The target is a bacterial DUF2185 domain-containing protein.

Target sequence: MKIQVGYIIASHDVIKSGKSIGYLYREEPDSKEDSGWRVFSGLENKEYVENANNFSMYNASTIVEIDPLIATVLETPYPASFERDEESGCFVRIKE

Starting minibinder: QRRRIYRISDKLFEKILYQFLSDKGEKKYEKAKKQGSEEDKKFIRLYEEFISLSESKKINKAFLRFFFSALHDVIQ

Predicted complex (target, then binder):
Amino acid sequence: MKIQVGYIIASHDVIKSGKSIGYLYREEPDSKEDSGWRVFSGLENKEYVENANNFSMYNASTIVEIDPLIATVLETPYPASFERDEESGCFVRIKE
Amino acid sequence: QRRRIYRISDKLFEKILYQFLSDKGEKKYEKAKKQGSEEDKKFIRLYEEFISLSESKKINKAFLRFFFSALHDVIQ
């Protein structure tokens, strides 16, 4: 089944370095093509996050292949935020 | 505290979008120039307008979104 939530913006720490997702949030999409999801390893520092070259737009299926547990939260309506729980390895919704 | 560090501001989002369009647009432009179909010619004109607006600092978000619709099929 294809995941049809729109593109996800993800850090290259996740995509290129292969690190697990540690934090993600969903905001109001910019357009119908945008899922509203913004995805981070949780290991990026402030300087990394402020550099646009460290991010790009990816199909949700690409992110799911890297970190399959993201599929459990992708349809959560915005606004939403999740952290990976270190003990369980699952995403836990956190207060916005 | 994570929300403050891990947030993509509107300004950062616009830069990310611009960078995506610049990178993918350049690649598609190179192909379009070689192939030369009518769809390719339409894209060539759009890309050249993108470059012109960028060089004159007249790029706005509405244009970026419009140009994105011509490139979203290259998202990986």
């Amino acid at each position: 089944m294809k995941i049809q939530v729109g593109y996800i913006i993800a850090s290259h720490d996740v995509i290129k370095s292969g690190k697990s997702i540690g934090y993600l949030y969903r905001e109001e999409p910019d357009s119908k093509e945008d899922s509203g999801w913004r995805v981070f390893s949780g290991l990026e520092n402030k300087e990394y996050v402020e550099n646009a070259n460290n991010f790009s737009m990816y199909n949700a299926s690409t992110i799911v292949e890297i970190d399959p547990l993201i599929a459990t939260v992708l349809e959560t309506p915005y606004p939403a935020s999740f952290e990976r729980d270190e003990e369980s390895g699952c995403f836990v919704r956190i207060k916005e | 505290q994570r929300r403050r560090i891990y947030r993509i501001s509107d300004k950062l989002f616009e830069k990310i979008l611009y960078q995506f369009l610049s990178d993918k647009g350049e690649k598609k432009y190179e192909k379009a120039k070689k192939q030369g179909s009518e769809e390719d010619k339409k894209f060539i004109r759009l890309y050249e307008e993108f470059i012109s607006l960028s060089e004159s600092k007249k790029i706005n978000k509405a244009f970026l979104r419009f140009f994105f619709s011509a490139l979203h099929d290259v998202i990986q």

All structures and binding changes described here were predicted by computer, not measured in the lab.

The first mutant changed the binder's phenylalanine 13 to tyrosine and isoleucine 59 to alanine. Phe13, on helix 1, touched the target's Ile9, Asp30 and Met57, while the loop residue Ile59 had no lasting contact. The pair was predicted to boost affinity and became the incumbent, the best design so far. Tyr13 kept the old contacts and also reached the target's Asp34 and Arg38. A ring with a hydroxyl plausibly suited this partly greasy, partly charged patch, although Ala59 may have contributed.

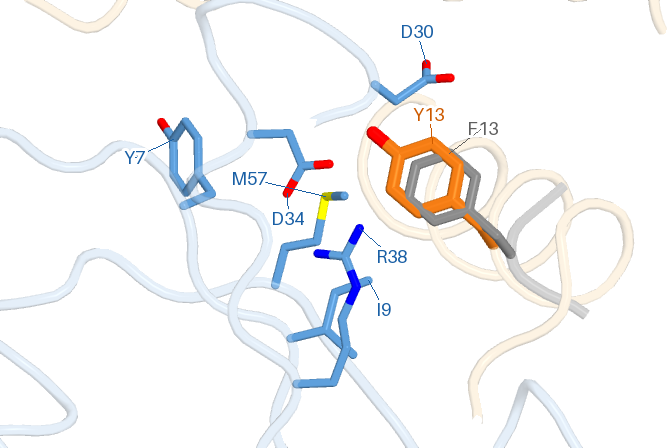
Phenylalanine 13 to tyrosine near target Ile9, Asp30, Asp34, Arg38 and Met57, with the old side chain gray, the new one orange and the target's residues blue. Only one of the repeated predictions is pictured each time, with dashes for its possible hydrogen bonds; the text follows the consensus of the predictions, so the two can differ.

The next mutant combined isoleucine 8 to asparagine with tyrosine 13 to phenylalanine. Binder Ile8, in the N-terminal loop, lay against the target's Arg38, Phe40 and Phe55 and made a backbone hydrogen bond to Tyr25; Tyr13 had the contacts just described. The variant was predicted to be strongly affinity-lowering, and could not be placed reliably on the target. Since the starting design had tolerated Phe13, the likelier culprit was a polar amide among the target's aromatic rings.

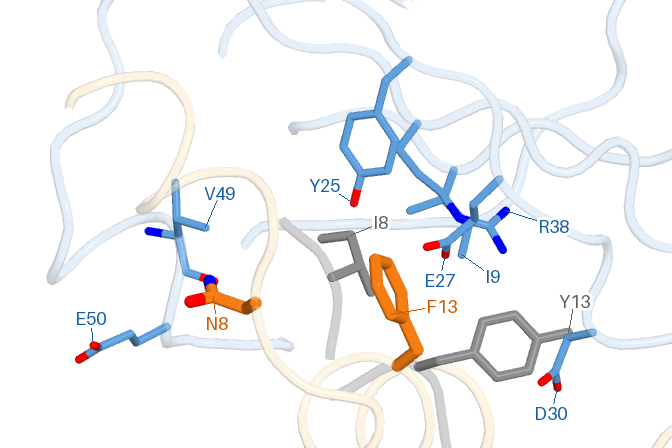
Isoleucine 8 to asparagine and tyrosine 13 to phenylalanine, with target Ile9, Tyr25, Asp30 and Arg38.

Tyrosine 13 to threonine was tried with arginine 65 to tyrosine. Besides Tyr13's patch, this involved the salt bridge and hydrogen bond from binder Arg65, on helix 3, to target Asp30. Applied to the incumbent, the changes disfavored predicted binding. Thr13 only grazed the target's Ile9, and Tyr65 rested against Asp30, Ser31, Asp34 and Met57 without the charge pairing. Either loss could have mattered.

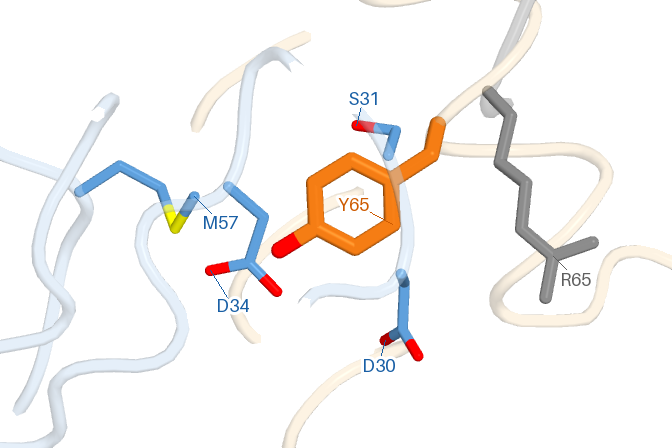
Arginine 65 to tyrosine, with target Asp30, Ser31, Asp34 and Met57.

Another mutant paired arginine 3 to asparagine with tyrosine 13 to phenylalanine. Binder Arg3 lay along the target's Ile94 and Glu96, and Tyr13 still spanned Ile9, Asp30, Asp34, Arg38 and Met57. The mutations compromised predicted affinity. Asn3 found no regular partner, and Phe13 retained only Ile9 and Asp30, suggesting that reach was useful at one or both positions.

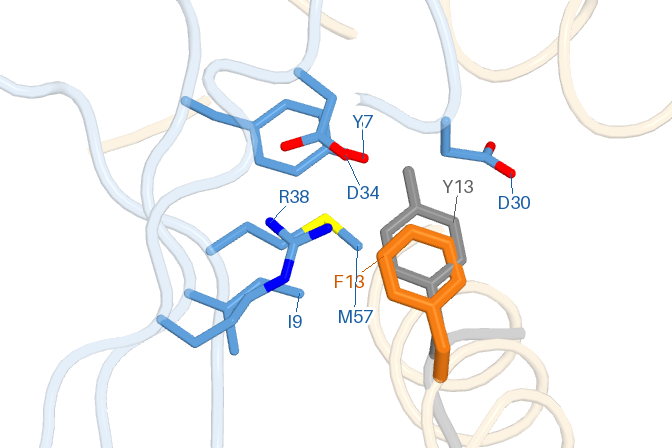
Tyrosine 13 to phenylalanine, with target Ile9, Asp30, Asp34, Arg38 and Met57.

Phenylalanine 20 to glutamate came with phenylalanine 68 to alanine. These binder rings, on helices 1 and 3, both touched the target's Tyr7 and Met57, and Phe68 also met Glu33. The prediction classed this variant as affinity-lowering. Glu20 hydrogen-bonded to the target's Ser56 and the Met57 backbone, while Ala68 lost contact. The new polar bonds apparently could not replace the nonpolar cover.

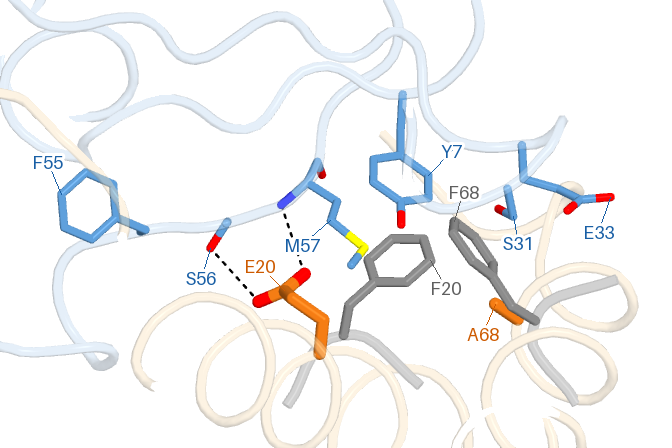
Phenylalanine 20 to glutamate and phenylalanine 68 to alanine, with target Tyr7, Glu33, Ser56 and Met57.

Next came tyrosine 6 to phenylalanine and lysine 61 to arginine. The binder's loop residue Tyr6 touched target Tyr23, Phe40 and Val49 and hydrogen-bonded to the backbone of Gly42 and Glu44; Lys61 formed a salt bridge with Asp30. Together the changes were roughly binding-neutral in the model, and the incumbent stayed. Arg61 preserved the bridge. Phe6 lost the hydrogen bonds but lay against the target's Phe40, Asn45 and Val49, so the ring may have mattered more than its hydroxyl.

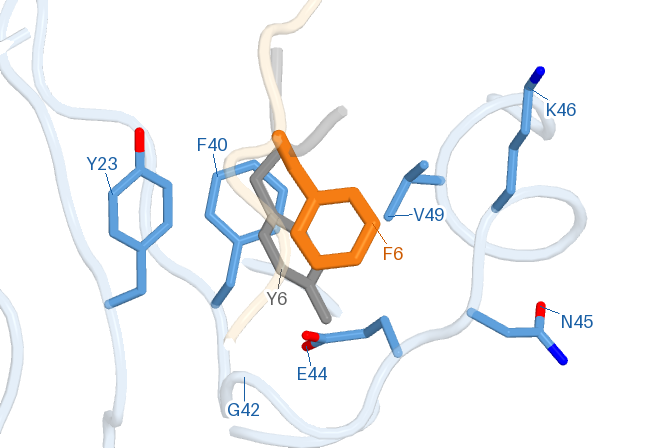
Tyrosine 6 to phenylalanine, with target Tyr23, Phe40, Gly42, Glu44, Asn45 and Val49.

Tyrosine 6 to tryptophan was combined with phenylalanine 68 to valine, altering the binder's ring beside target Tyr23, Phe40 and Val49 and its ring beside Tyr7, Glu33 and Met57. The mutations were predicted to weaken affinity. The binder shifted, Trp6 kept only Phe40 and Val49, and Val68 no longer reached Met57. One replacement may have been too bulky, or the other too short.

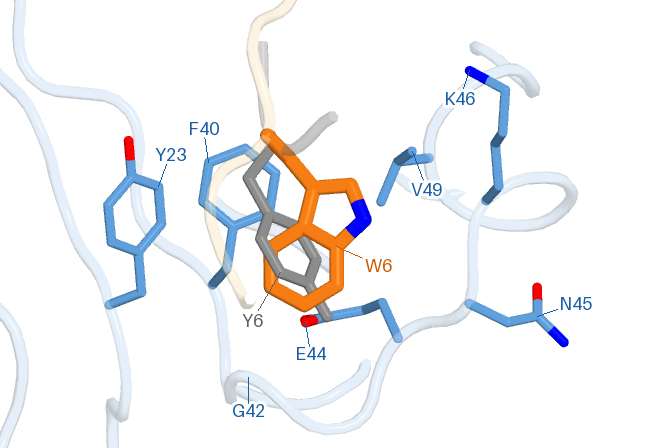
Tyrosine 6 to tryptophan, with target Tyr23, Phe40, Gly42, Glu44 and Val49.

The following mutant changed glutamine 1 to serine and arginine 7 to tyrosine. Binder Gln1 had no consistent contact, and Arg7 brushed the target's Tyr25, Phe40 and Val49. The variant was predicted to be affinity-enhancing and became the incumbent. The new side chains added only faint contacts, position 1 with target Glu96 and position 7 with Glu27. However, binder Arg3 gained hydrogen bonds to the target's Tyr23 and Ser81, so the benefit may have come from a better-seated loop.

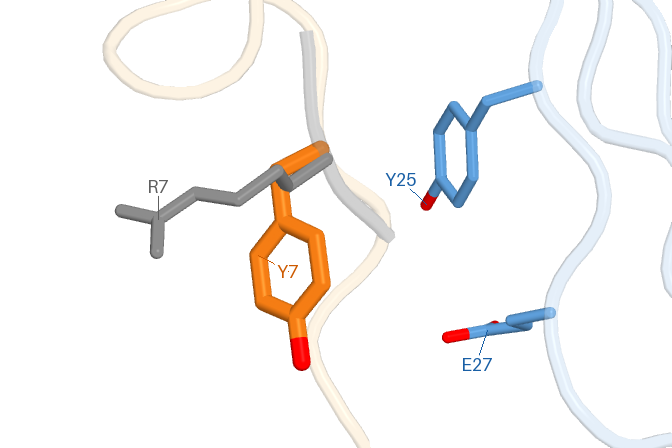
Arginine 7 to tyrosine, with target Tyr25 and Glu27.

Arginine 3 to asparagine was then joined by lysine 15 to proline and isoleucine 16 to proline. Binder Arg3 held its new hydrogen bonds and a salt bridge to target Glu96. Lys15 touched the target's Ala52, and Ile16 sat among Ile9, Ala52, Phe55 and Ser56. These changes heavily disfavored predicted binding, and no dependable complex emerged. Proline lacks the backbone hydrogen that a helix needs, so adjacent prolines probably disrupted helix 1, on top of the lost side chains.

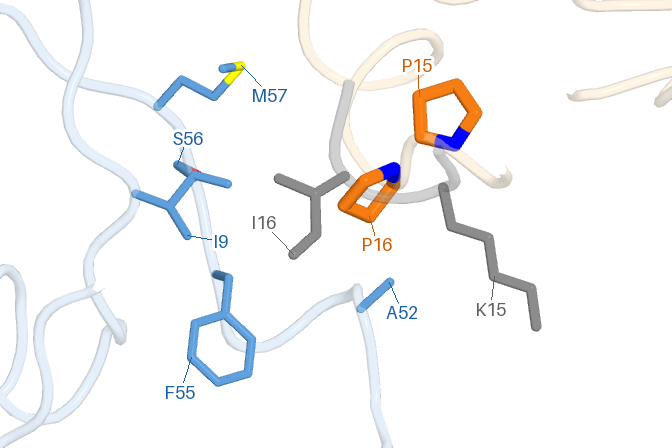
Lysine 15 to proline and isoleucine 16 to proline, laid onto the earlier design's pose near target Ile9, Ala52, Phe55 and Ser56.

The next mutant carried lysine 15 to asparagine, lysine 28 to alanine and serine 69 to alanine. Binder Lys15 touched target Ala52, Lys28 had no stable partner, and Ser69 hydrogen-bonded to target Glu33. The mutations raised predicted affinity, and all were carried into the new incumbent. Asn15 and Ala69 only skimmed their old partners, but binder His72 gained contact and a hydrogen bond with target Tyr7. Alanine favors helices and may have helped settle helix 3, though the contacts did not single out a cause.

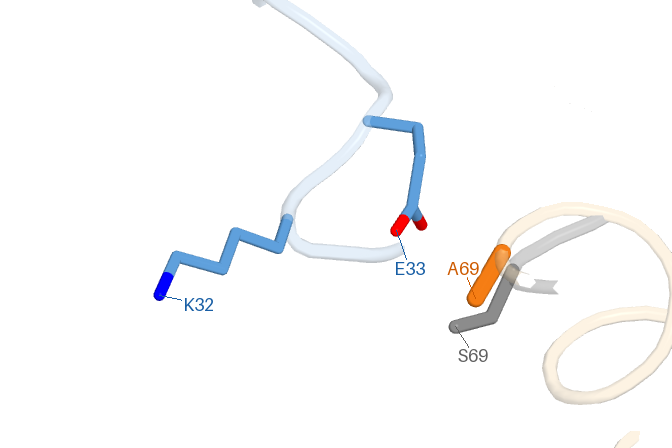
Serine 69 to alanine, with target Lys32 and Glu33.

Arginine 2 to phenylalanine was paired with phenylalanine 20 to serine. Binder Arg2 lay against target Tyr23 and formed a salt bridge with Glu83, while Phe20 covered the target's Tyr7 and Met57. The variant was modelled as sharply affinity-lowering. Phe2 touched the target's Tyr23, Gly42 and Glu83 but could not pair charges, Ser20 lost contact, and binder Arg3 lost its hydrogen bonds to Tyr23 and Ser81. Both the loop and the helix seemed to have loosened.

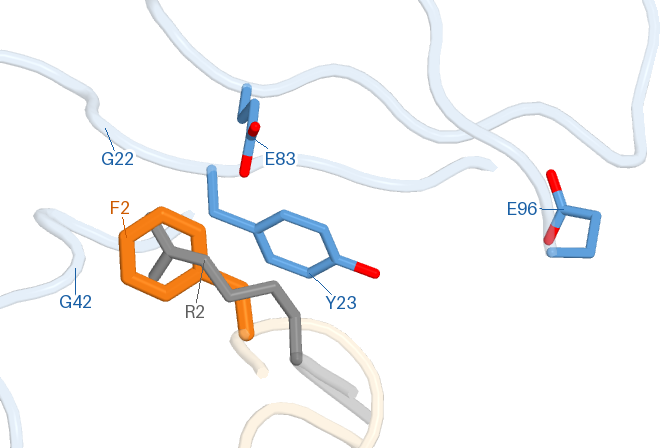
Arginine 2 to phenylalanine, with target Tyr23, Gly42 and Glu83.

Leucine 12 to alanine and leucine 17 to lysine altered helix 1, where binder Leu12 touched target Ala52 and Leu17 touched Met57. Applied to the incumbent, they greatly disfavored predicted binding, leaving the binder's placement uncertain. Shrinking one leucine and putting a charge at the other probably spoiled the helix's nonpolar face.

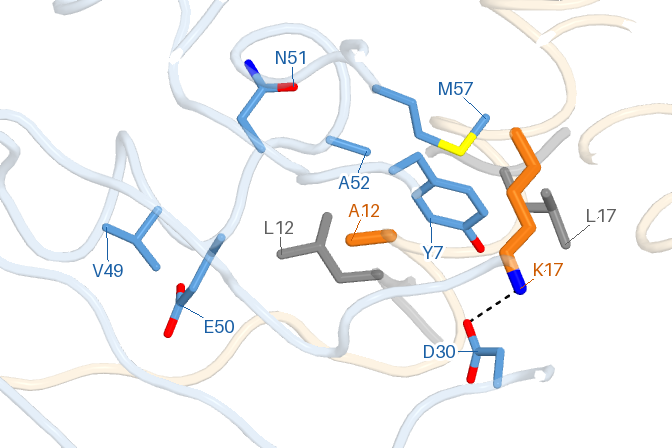
Leucine 12 to alanine and leucine 17 to lysine, with target Ala52 and Met57.

Isoleucine 16 to asparagine came with arginine 65 to lysine. Binder Ile16 nestled among the target's Ile9, Ala52, Phe55 and Ser56, and Arg65 gripped Asp30. The mutations severely compromised predicted affinity, with no trustworthy binding arrangement. Lysine kept the positive charge, so suspicion fell mainly on polar Asn16 in a largely hydrophobic site.

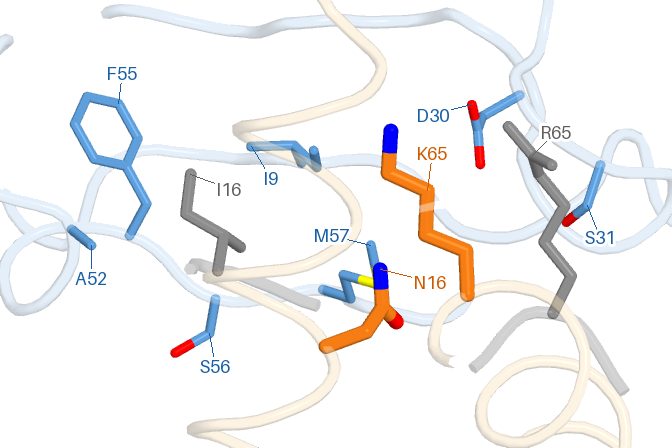
Isoleucine 16 to asparagine and arginine 65 to lysine, laid onto the earlier design's pose near target Ile9, Asp30, Ala52 and Phe55.

Another mutant combined isoleucine 5 to methionine, asparagine 15 to tyrosine and phenylalanine 68 to glutamate. Binder Ile5 touched target Lys46, Asn15 grazed Ala52, and Phe68 met the target's Tyr7, Glu33 and Met57. The variant was predicted to lower affinity drastically. Met5 moved to the target's Asn45 and Tyr15 leaned on Ala52. Glu68 lost the target's Tyr7 and Met57 and sat close to Glu33, making repulsion between like charges a likely contributor.

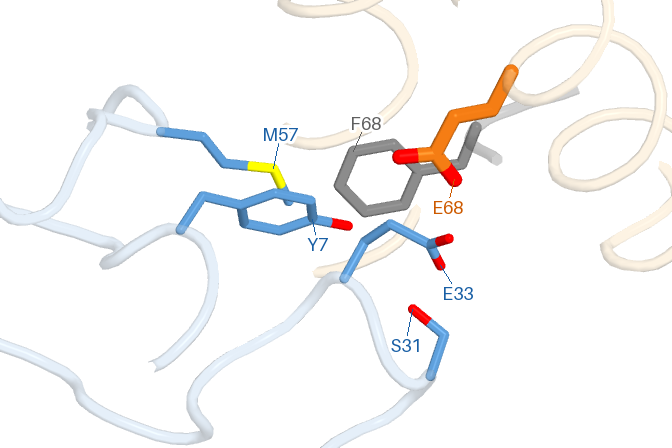
Phenylalanine 68 to glutamate, with target Tyr7, Glu33 and Met57.

Arginine 3 to phenylalanine was tried with isoleucine 8 to methionine. Binder Arg3 bonded to target Tyr23, Ser81 and Glu96, and Ile8 lay against Arg38, Phe40 and Phe55. The changes strongly disfavored binding in the model. The binder shifted, and Phe3 settled by the target's Gly22, Tyr23, Gly42 and Glu83. Met8 kept the isoleucine's contacts and added Ile9, which pointed toward the loss of Arg3's polar bonds as the larger problem.

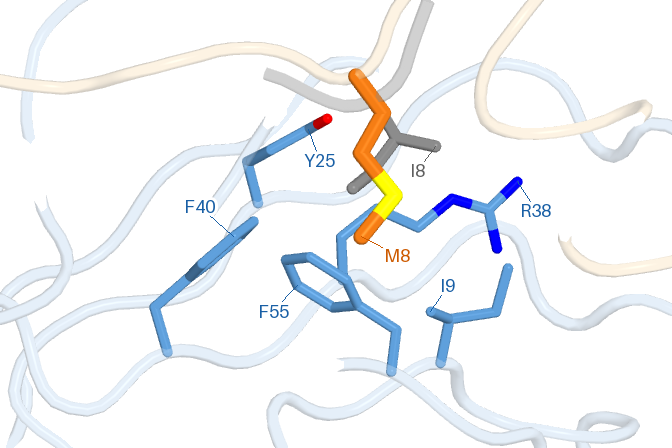
Isoleucine 8 to methionine, with target Ile9, Tyr25, Arg38, Phe40 and Phe55.

On helix 3, a mutant combined arginine 65 to glutamate, phenylalanine 68 to methionine and histidine 72 to tyrosine. Binder Arg65 paired with target Asp30, Phe68 and His72 both touched the target's Tyr7 and Glu33, and Phe68 also reached Met57. The mutations were expected to reduce affinity. Met68 retained the target's Tyr7 and Met57, and Tyr72 gained hydrogen bonds to Asn59. Glu65, however, brought a negative charge beside Asp30, which probably outweighed any gain.

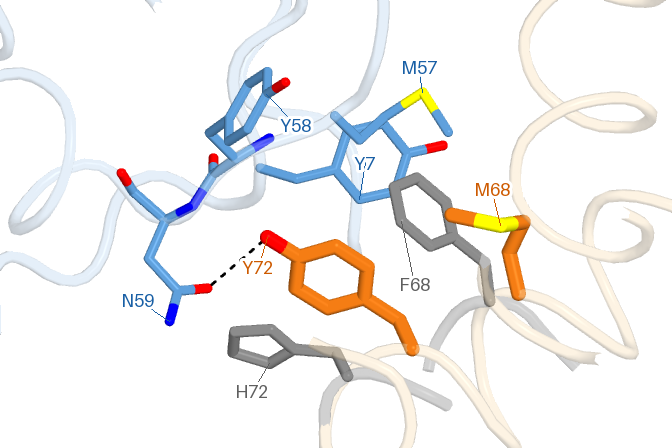
Phenylalanine 68 to methionine and histidine 72 to tyrosine, with the old binder laid onto the new pose near target Tyr7, Met57 and Asn59.

The best design overall was therefore the incumbent carrying Ser1, Tyr7, Tyr13, Asn15, Ala28, Ala59 and Ala69. It was predicted to bind far better than the starting design, with a confidently modelled interface.

Final design: SRRRIYYISDKLYENILYQFLSDKGEKAYEKAKKQGSEEDKKFIRLYEEFISLSESKKANKAFLRFFFAALHDVIQ

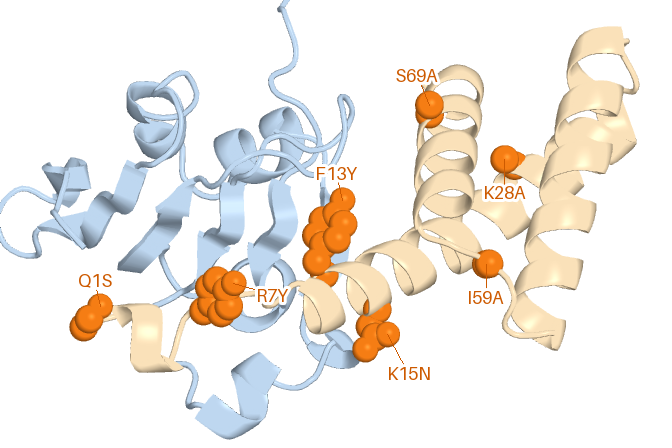
The final complex, with the target pale blue, the binder pale orange and the side chains that differ from the start shown as orange spheres.

Because changes always came in groups, each position's preference remained an inference. The predictions favored a hydrophobic center: binder Ile8 against target Phe40 and Phe55, Leu12 and Ile16 by Ala52, Leu17 on Met57, and Phe20 and Phe68 over the target's Tyr7 and Met57. They also favored tyrosine at binder position 13, bridging target Ile9 and Met57 to charged neighbors, and a tyrosine or phenylalanine at position 6, against Phe40 and Val49.

Around that center, the predictions favored arginines at binder positions 2, 3 and 65, facing target Glu83, Glu96 and Asp30, and the best design also had His72 hydrogen-bonded to target Tyr7. They argued against polar or small residues in the hydrophobic center, prolines in helix 1, uncharged replacements for those arginines, and acidic side chains next to the target's Asp30 or Glu33.